Q: The target is a sulfurtransferase TusA family protein from Nitrososphaerota.

Target sequence: MSQGIQIPAGLLRRLEPNRYQLDLRGYTCPYPQLYTARALKEIEKDAILEILIDNPPSRETVPRTIRNNKQEYLGTETQGPGTWKILARKITD

Starting nanobody, numbered sequentially: QVQLQESGGGLVQAGGSLRLSCAASAASSGIDYMGWYRQAPGKERAAAAAAYDDGTIFAADSVKGRFTISRDNAKNTVYLQMNSLKPEDTAVYYCAAIDYDNDDRLYWGQGTQVTVSS

A: All structures and outcomes here are computed predictions, not measurements.

Q: The binder's Thr56, in CDR2, grazes the target's Glu60 and Thr61. Does Thr56 to Ala gain or lose affinity?

A: Neither is predicted, so the starting design remains the current lead. Alanine only brushes the target's Arg64, suggesting a peripheral position.

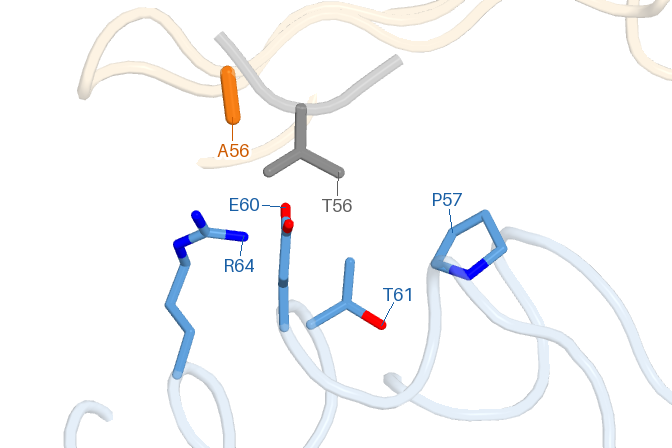
Thr56 to Ala near the target's Glu60, Thr61 and Arg64, with the old side chain gray, the new one orange and target residues blue. Only one of the repeated predictions is pictured each time, with dashes for its possible hydrogen bonds; the discussion ignores those that don't recur across predictions.

Q: The binder's Asp103, in CDR3, forms a salt bridge with the target's Lys41. Where does Asp103 to Gly land relative to the current lead?

A: Below it in the predictions, with no reliable binding pose. Glycine offers no side chain to replace the lost contact and may loosen the loop.

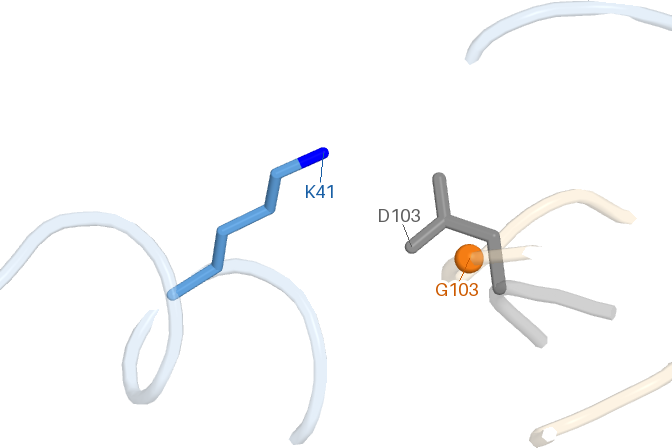
Asp103 to Gly beside the target's Lys41.

Q: The binder's Tyr100, also in CDR3, rests against the target's Asn68. Would Tyr100 to Asn strengthen the grip?

A: No, the predicted grip weakens, and the pose becomes uncertain. The smaller amide probably cannot replace the ring's broad packing surface.

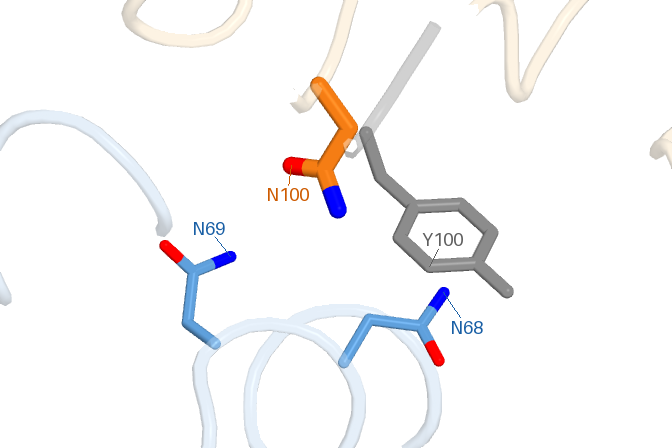
Tyr100 to Asn near the target's Asn68 and Asn69.

Q: The binder's Arg105, in CDR3, leans on the target's Ser2. Tell me whether Arg105 to Lys affects binding.

A: Not appreciably, in the predictions. Lysine just skims the target's Gln3, so these two flexible, positive side chains seem to offer similarly little.

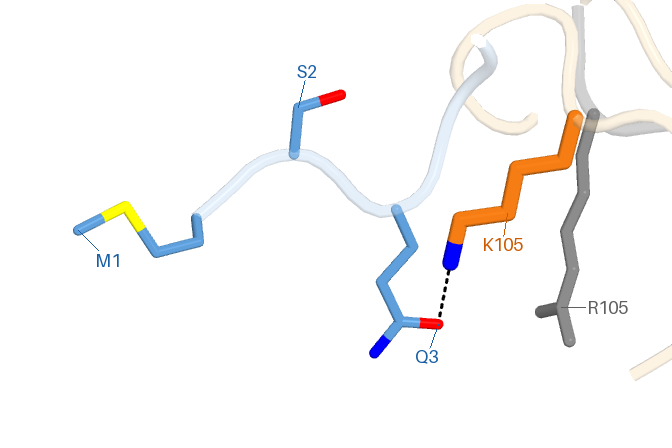
Arg105 to Lys beside the target's Met1, Ser2 and Gln3.

Q: At the same position, does Arg105 to Tyr gain or lose affinity?

A: It gains a great deal of predicted affinity and becomes the current lead. Tyrosine lies along the target's Ser2, Gln3 and Gly4 and hydrogen bonds to the Ser2 backbone. Next door, the binder's Asp104 gains a backbone-to-backbone hydrogen bond with the target's Ile5 and packs against Arg38. The ring may help settle the target's N-terminal stretch against CDR3.

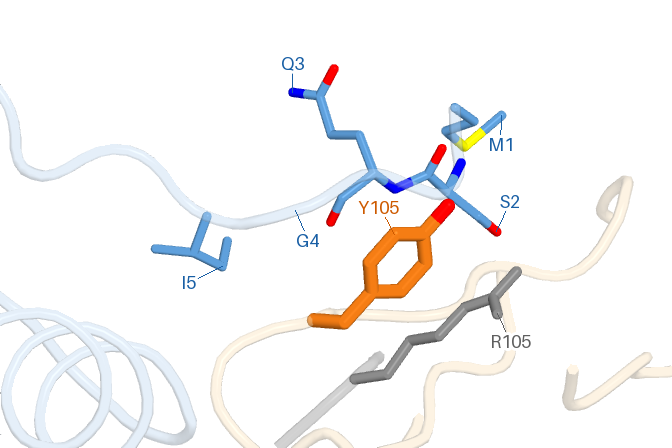
Arg105 to Tyr along the target's Met1 through Ile5.

Q: The binder's Tyr52, in CDR2, hydrogen bonds to the target's Gln33 and also touches Thr61 and Arg64. Its Ile98, in CDR3, contacts the target's Pro30, Gln33 and Leu34. Where does the variant combining Tyr52 to Asn and Ile98 to Leu land?

A: Far below the current lead, with no convincing pose predicted. Losing the ring's reach could be responsible, as could leucine's different branching, but the pair cannot be separated.

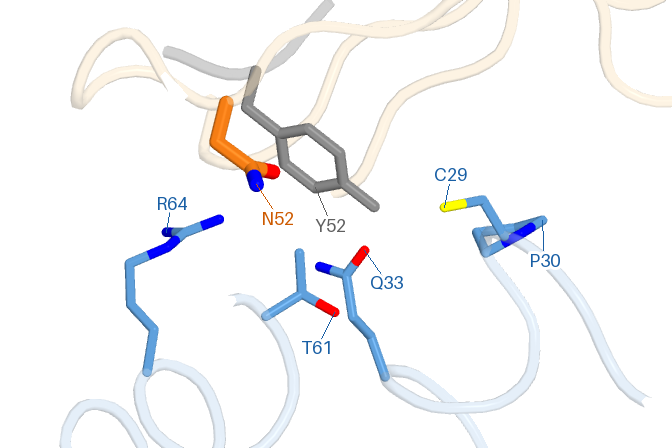
Tyr52 to Asn among the target's Cys29, Pro30, Gln33, Thr61 and Arg64.

Q: The binder's Phe58, in CDR2, sits against the target's Pro57, and its Tyr105 lines the target's N-terminus. Would Phe58 to Tyr together with Tyr105 to Lys strengthen the grip?

A: No, the modelled grip is far weaker and no dependable pose emerges. Lysine earlier performed like arginine, so giving up Tyr105 may be enough to explain this. The effect of the added hydroxyl at 58 is unknown.

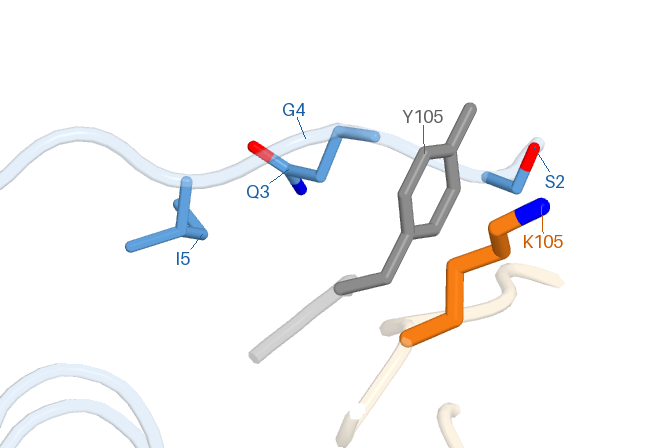
Tyr105 to Lys along the target's Ser2 through Ile5.

Q: The binder's Asp32, in CDR1, hydrogen bonds to the target's Gln33 and forms a salt bridge with Arg64. Tell me whether Asp32 to Leu affects binding.

A: It seems to: predicted binding weakens. Leucine makes only glancing contact with the target's Gln33, Arg64 and Asn68, a polar patch that probably needs a hydrogen-bonding partner.

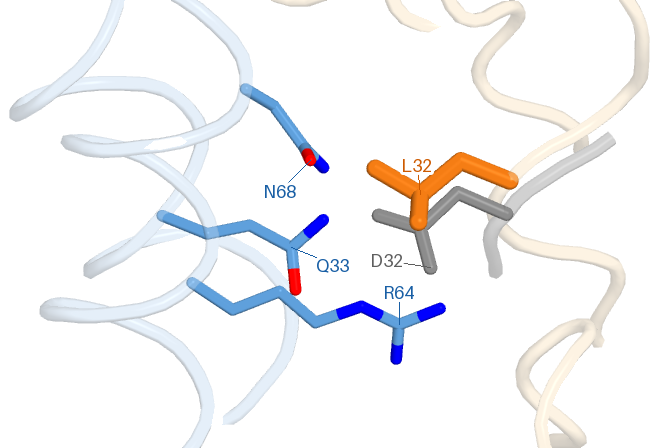
Asp32 to Leu near the target's Gln33, Arg64 and Asn68.

Q: The binder's Leu106, in CDR3, nestles against the target's Pro30, Tyr31 and Leu34, while its backbone hydrogen bonds to that of Gln3. Does Leu106 to Ala gain or lose affinity?

A: It loses much of its predicted affinity, and the pose is left in doubt. A methyl group is probably too small to cover this hydrophobic patch.

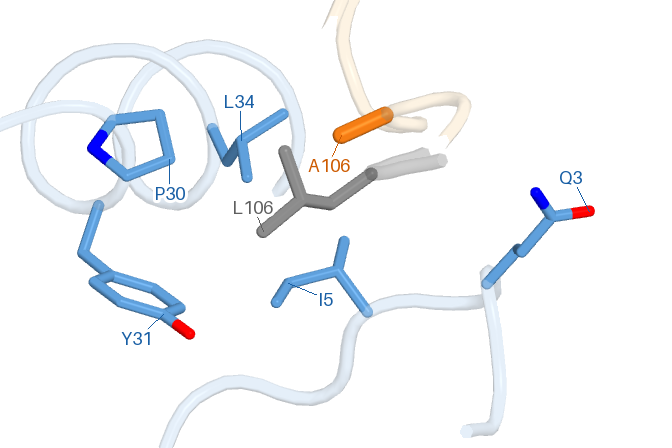
Leu106 to Ala near the target's Pro30, Tyr31 and Leu34.

Q: The binder's Asp104 pairs with the backbone of the target's Ile5, forms a salt bridge with Arg38 and touches Lys41. Where does Asp104 to Leu land?

A: Below the current lead, as modelled. Leucine keeps the backbone bond and packs against the target's Ala37, Arg38 and Lys41, but cannot form a salt bridge. The binder's Asp103 also loses its bridge to Lys41. Packing apparently does not make up for charge here.

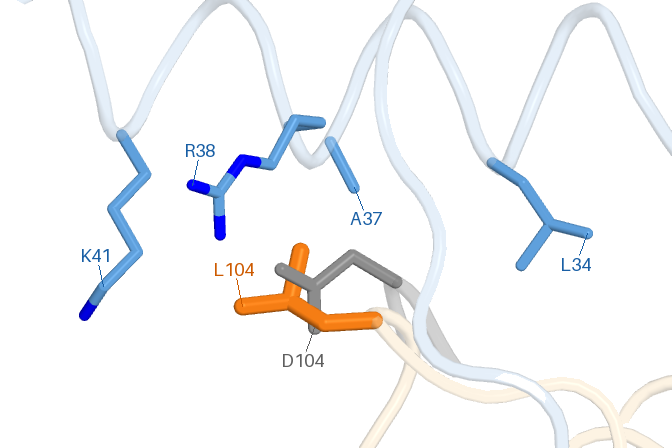
Asp104 to Leu beside the target's Ala37, Arg38 and Lys41.

Q: Back at the binder's Tyr105, which covers the target's Ser2 through Gly4, would Tyr105 to Thr strengthen the grip?

A: No, it is predicted to be far weaker. Threonine holds no lasting contact, and the binder's Asp104 loses its backbone bond to the target's Ile5. This short, branched side chain may suit the N-terminal stretch poorly.

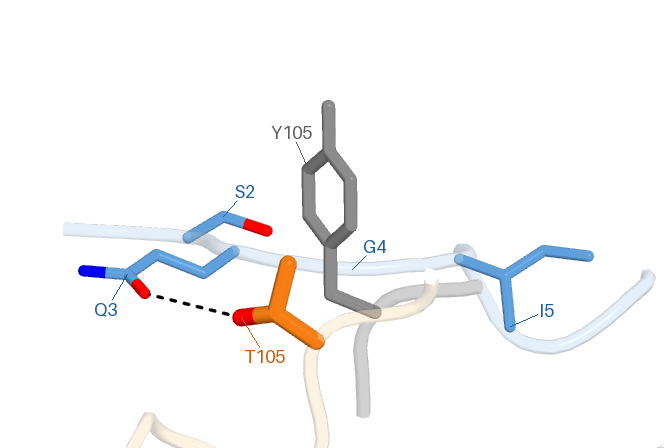
Tyr105 to Thr along the target's Ser2 through Ile5.

Q: Tell me whether Asp104 to Asn, at the binder residue facing the target's Arg38 and Lys41, affects binding.

A: It seems to: predicted binding weakens sharply, with no trustworthy pose. Asparagine keeps the shape but not the charge, which again points to the carboxylate. The contacts do not explain why leucine is less costly.

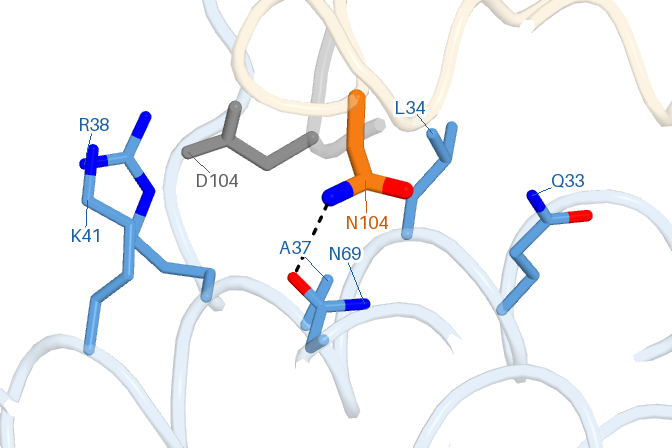
Asp104 to Asn near the target's Ala37, Arg38, Lys41 and Asn69.

Q: On the target's Pro30, Tyr31 and Leu34 patch, does changing the binder's Leu106 to Tyr gain or lose affinity?

A: A large loss is predicted, without a settled pose. Tyrosine may be too bulky or polar. Taken with alanine, this suggests a site fitted to a medium-sized hydrophobic residue.

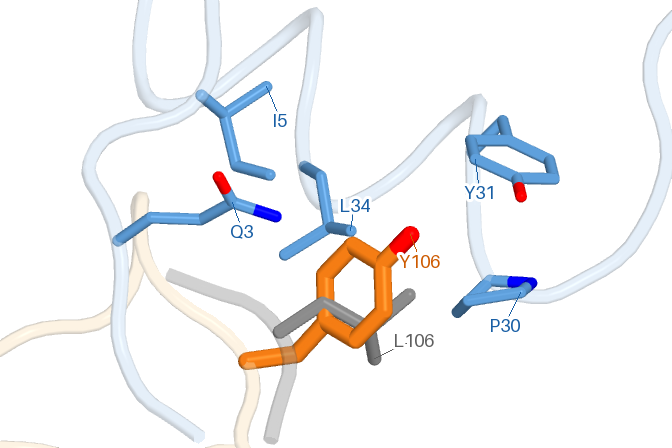
Leu106 to Tyr near the target's Pro30, Tyr31 and Leu34.

Q: The binder's Asp54, in CDR2, forms a salt bridge with the target's Arg64. Where does Asp54 to Thr land?

A: Above the current lead in the predictions, and it takes over. Threonine packs against Arg64 instead, while the binder's Tyr52 loses contact with that arginine. The contacts give no clear reason, though removing a negative charge near the target's Glu60 might help.

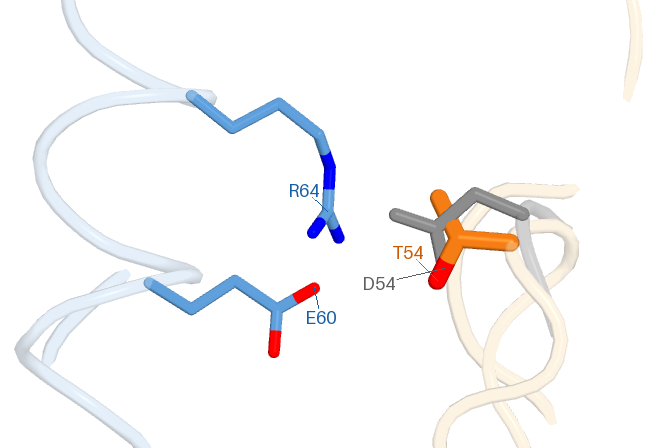
Asp54 to Thr near the target's Glu60 and Arg64.

Q: The binder's Tyr105 still lies along the target's Ser2 through Gly4. Would Tyr105 to Asn strengthen the grip?

A: No, predicted binding stays roughly where it is, and tyrosine is kept. Asparagine lightly touches the target's Gln3, Gly4 and Leu34, while the binder's Tyr100 and Asp103 gain hydrogen bonds to the target's Asn68. These may compensate, so a ring is not essential, at least with Thr54 present.

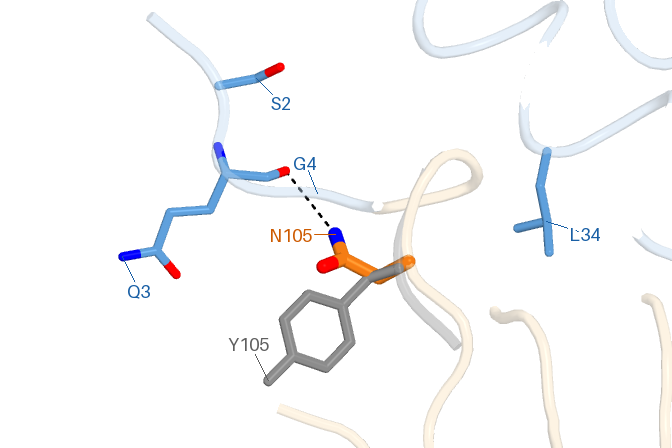
Tyr105 to Asn near the target's Ser2, Gln3, Gly4 and Leu34.

Q: The binder's Ile98 contacts the target's Pro30, Gln33 and Leu34. Its Asp103 forms a salt bridge with the target's Lys41 and a hydrogen bond with Asn69. Tell me whether Ile98 to Thr plus Asp103 to Leu affects binding.

A: It seems to: predicted binding improves, making this the current lead. Threonine stays against the target's Pro30 and Leu34, leucine packs on Asn68 and Asn69, and the binder's Asp104 picks up the bridge to Lys41. That handover may make the charge at 103 dispensable, but neither edit can be credited alone.

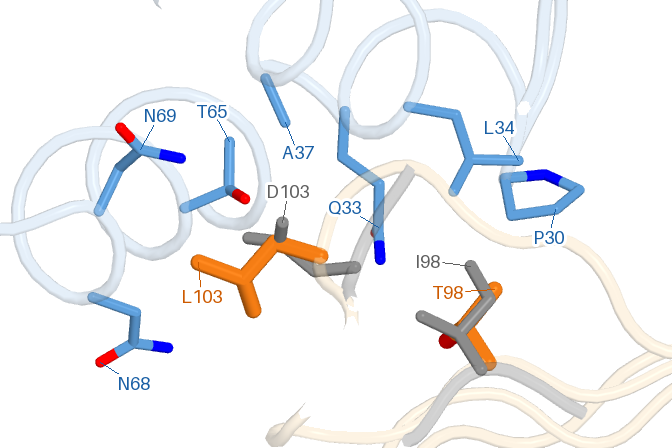
Asp103 to Leu and Ile98 to Thr near the target's Pro30, Leu34, Asn68 and Asn69.

Q: The binder's Tyr52 now touches the target's Cys29, Gln33 and Thr61, and still hydrogen bonds to Gln33. Does Tyr52 to Leu gain or lose affinity?

A: It loses predicted affinity. Leucine merely grazes the target's Glu60, Thr61 and Arg64. Like asparagine earlier, it probably lacks the ring's reach toward Gln33.

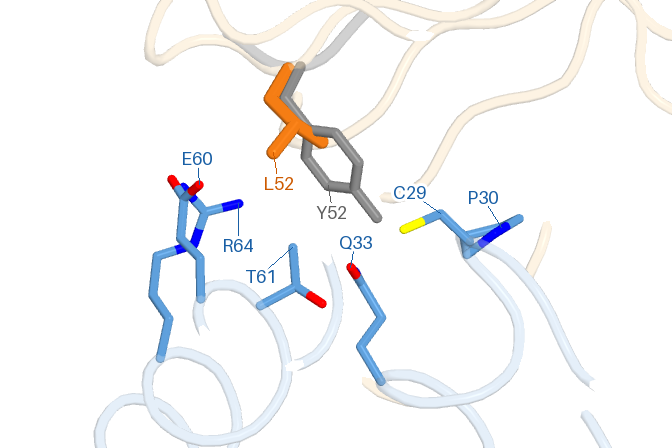
Tyr52 to Leu near the target's Cys29, Gln33, Glu60, Thr61 and Arg64.

Q: Which design is best overall?

A: The one carrying Arg105 to Tyr, Asp54 to Thr, Ile98 to Thr and Asp103 to Leu. It is predicted to bind far better than the start, with a confidently modelled interface.

Final sequence: QVQLQESGGGLVQAGGSLRLSCAASAASSGIDYMGWYRQAPGKERAAAAAAYDTGTIFAADSVKGRFTISRDNAKNTVYLQMNSLKPEDTAVYYCAATDYDNLDYLYWGQGTQVTVSS

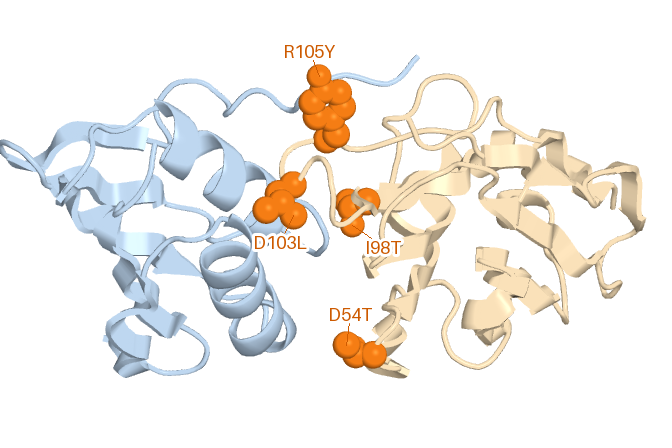
The final complex, with the target pale blue, the binder pale orange and side chains that differ from the start as orange spheres.

Q: What does this target want from a binder?

A: The predictions favor an interface carried largely by CDR3. The binder wants aspartate at 104, facing the target's Arg38 and Lys41, and leucine at 106, against Tyr31 and Leu34. At 105, tyrosine suits the target's N-terminal stretch, though asparagine matches it in one background. Outside CDR3, the binder's Asp32 and Tyr52 supply hydrogen bonds to the target's Gln33.

Not every salt bridge needs keeping: the predictions favor threonine at binder position 54, and leucine at 103 together with threonine at 98. They argue against neutralizing 104, shrinking or enlarging 106, and placing leucine at 32 or 52, asparagine at 100, glycine at 103, or threonine or a positive side chain at 105.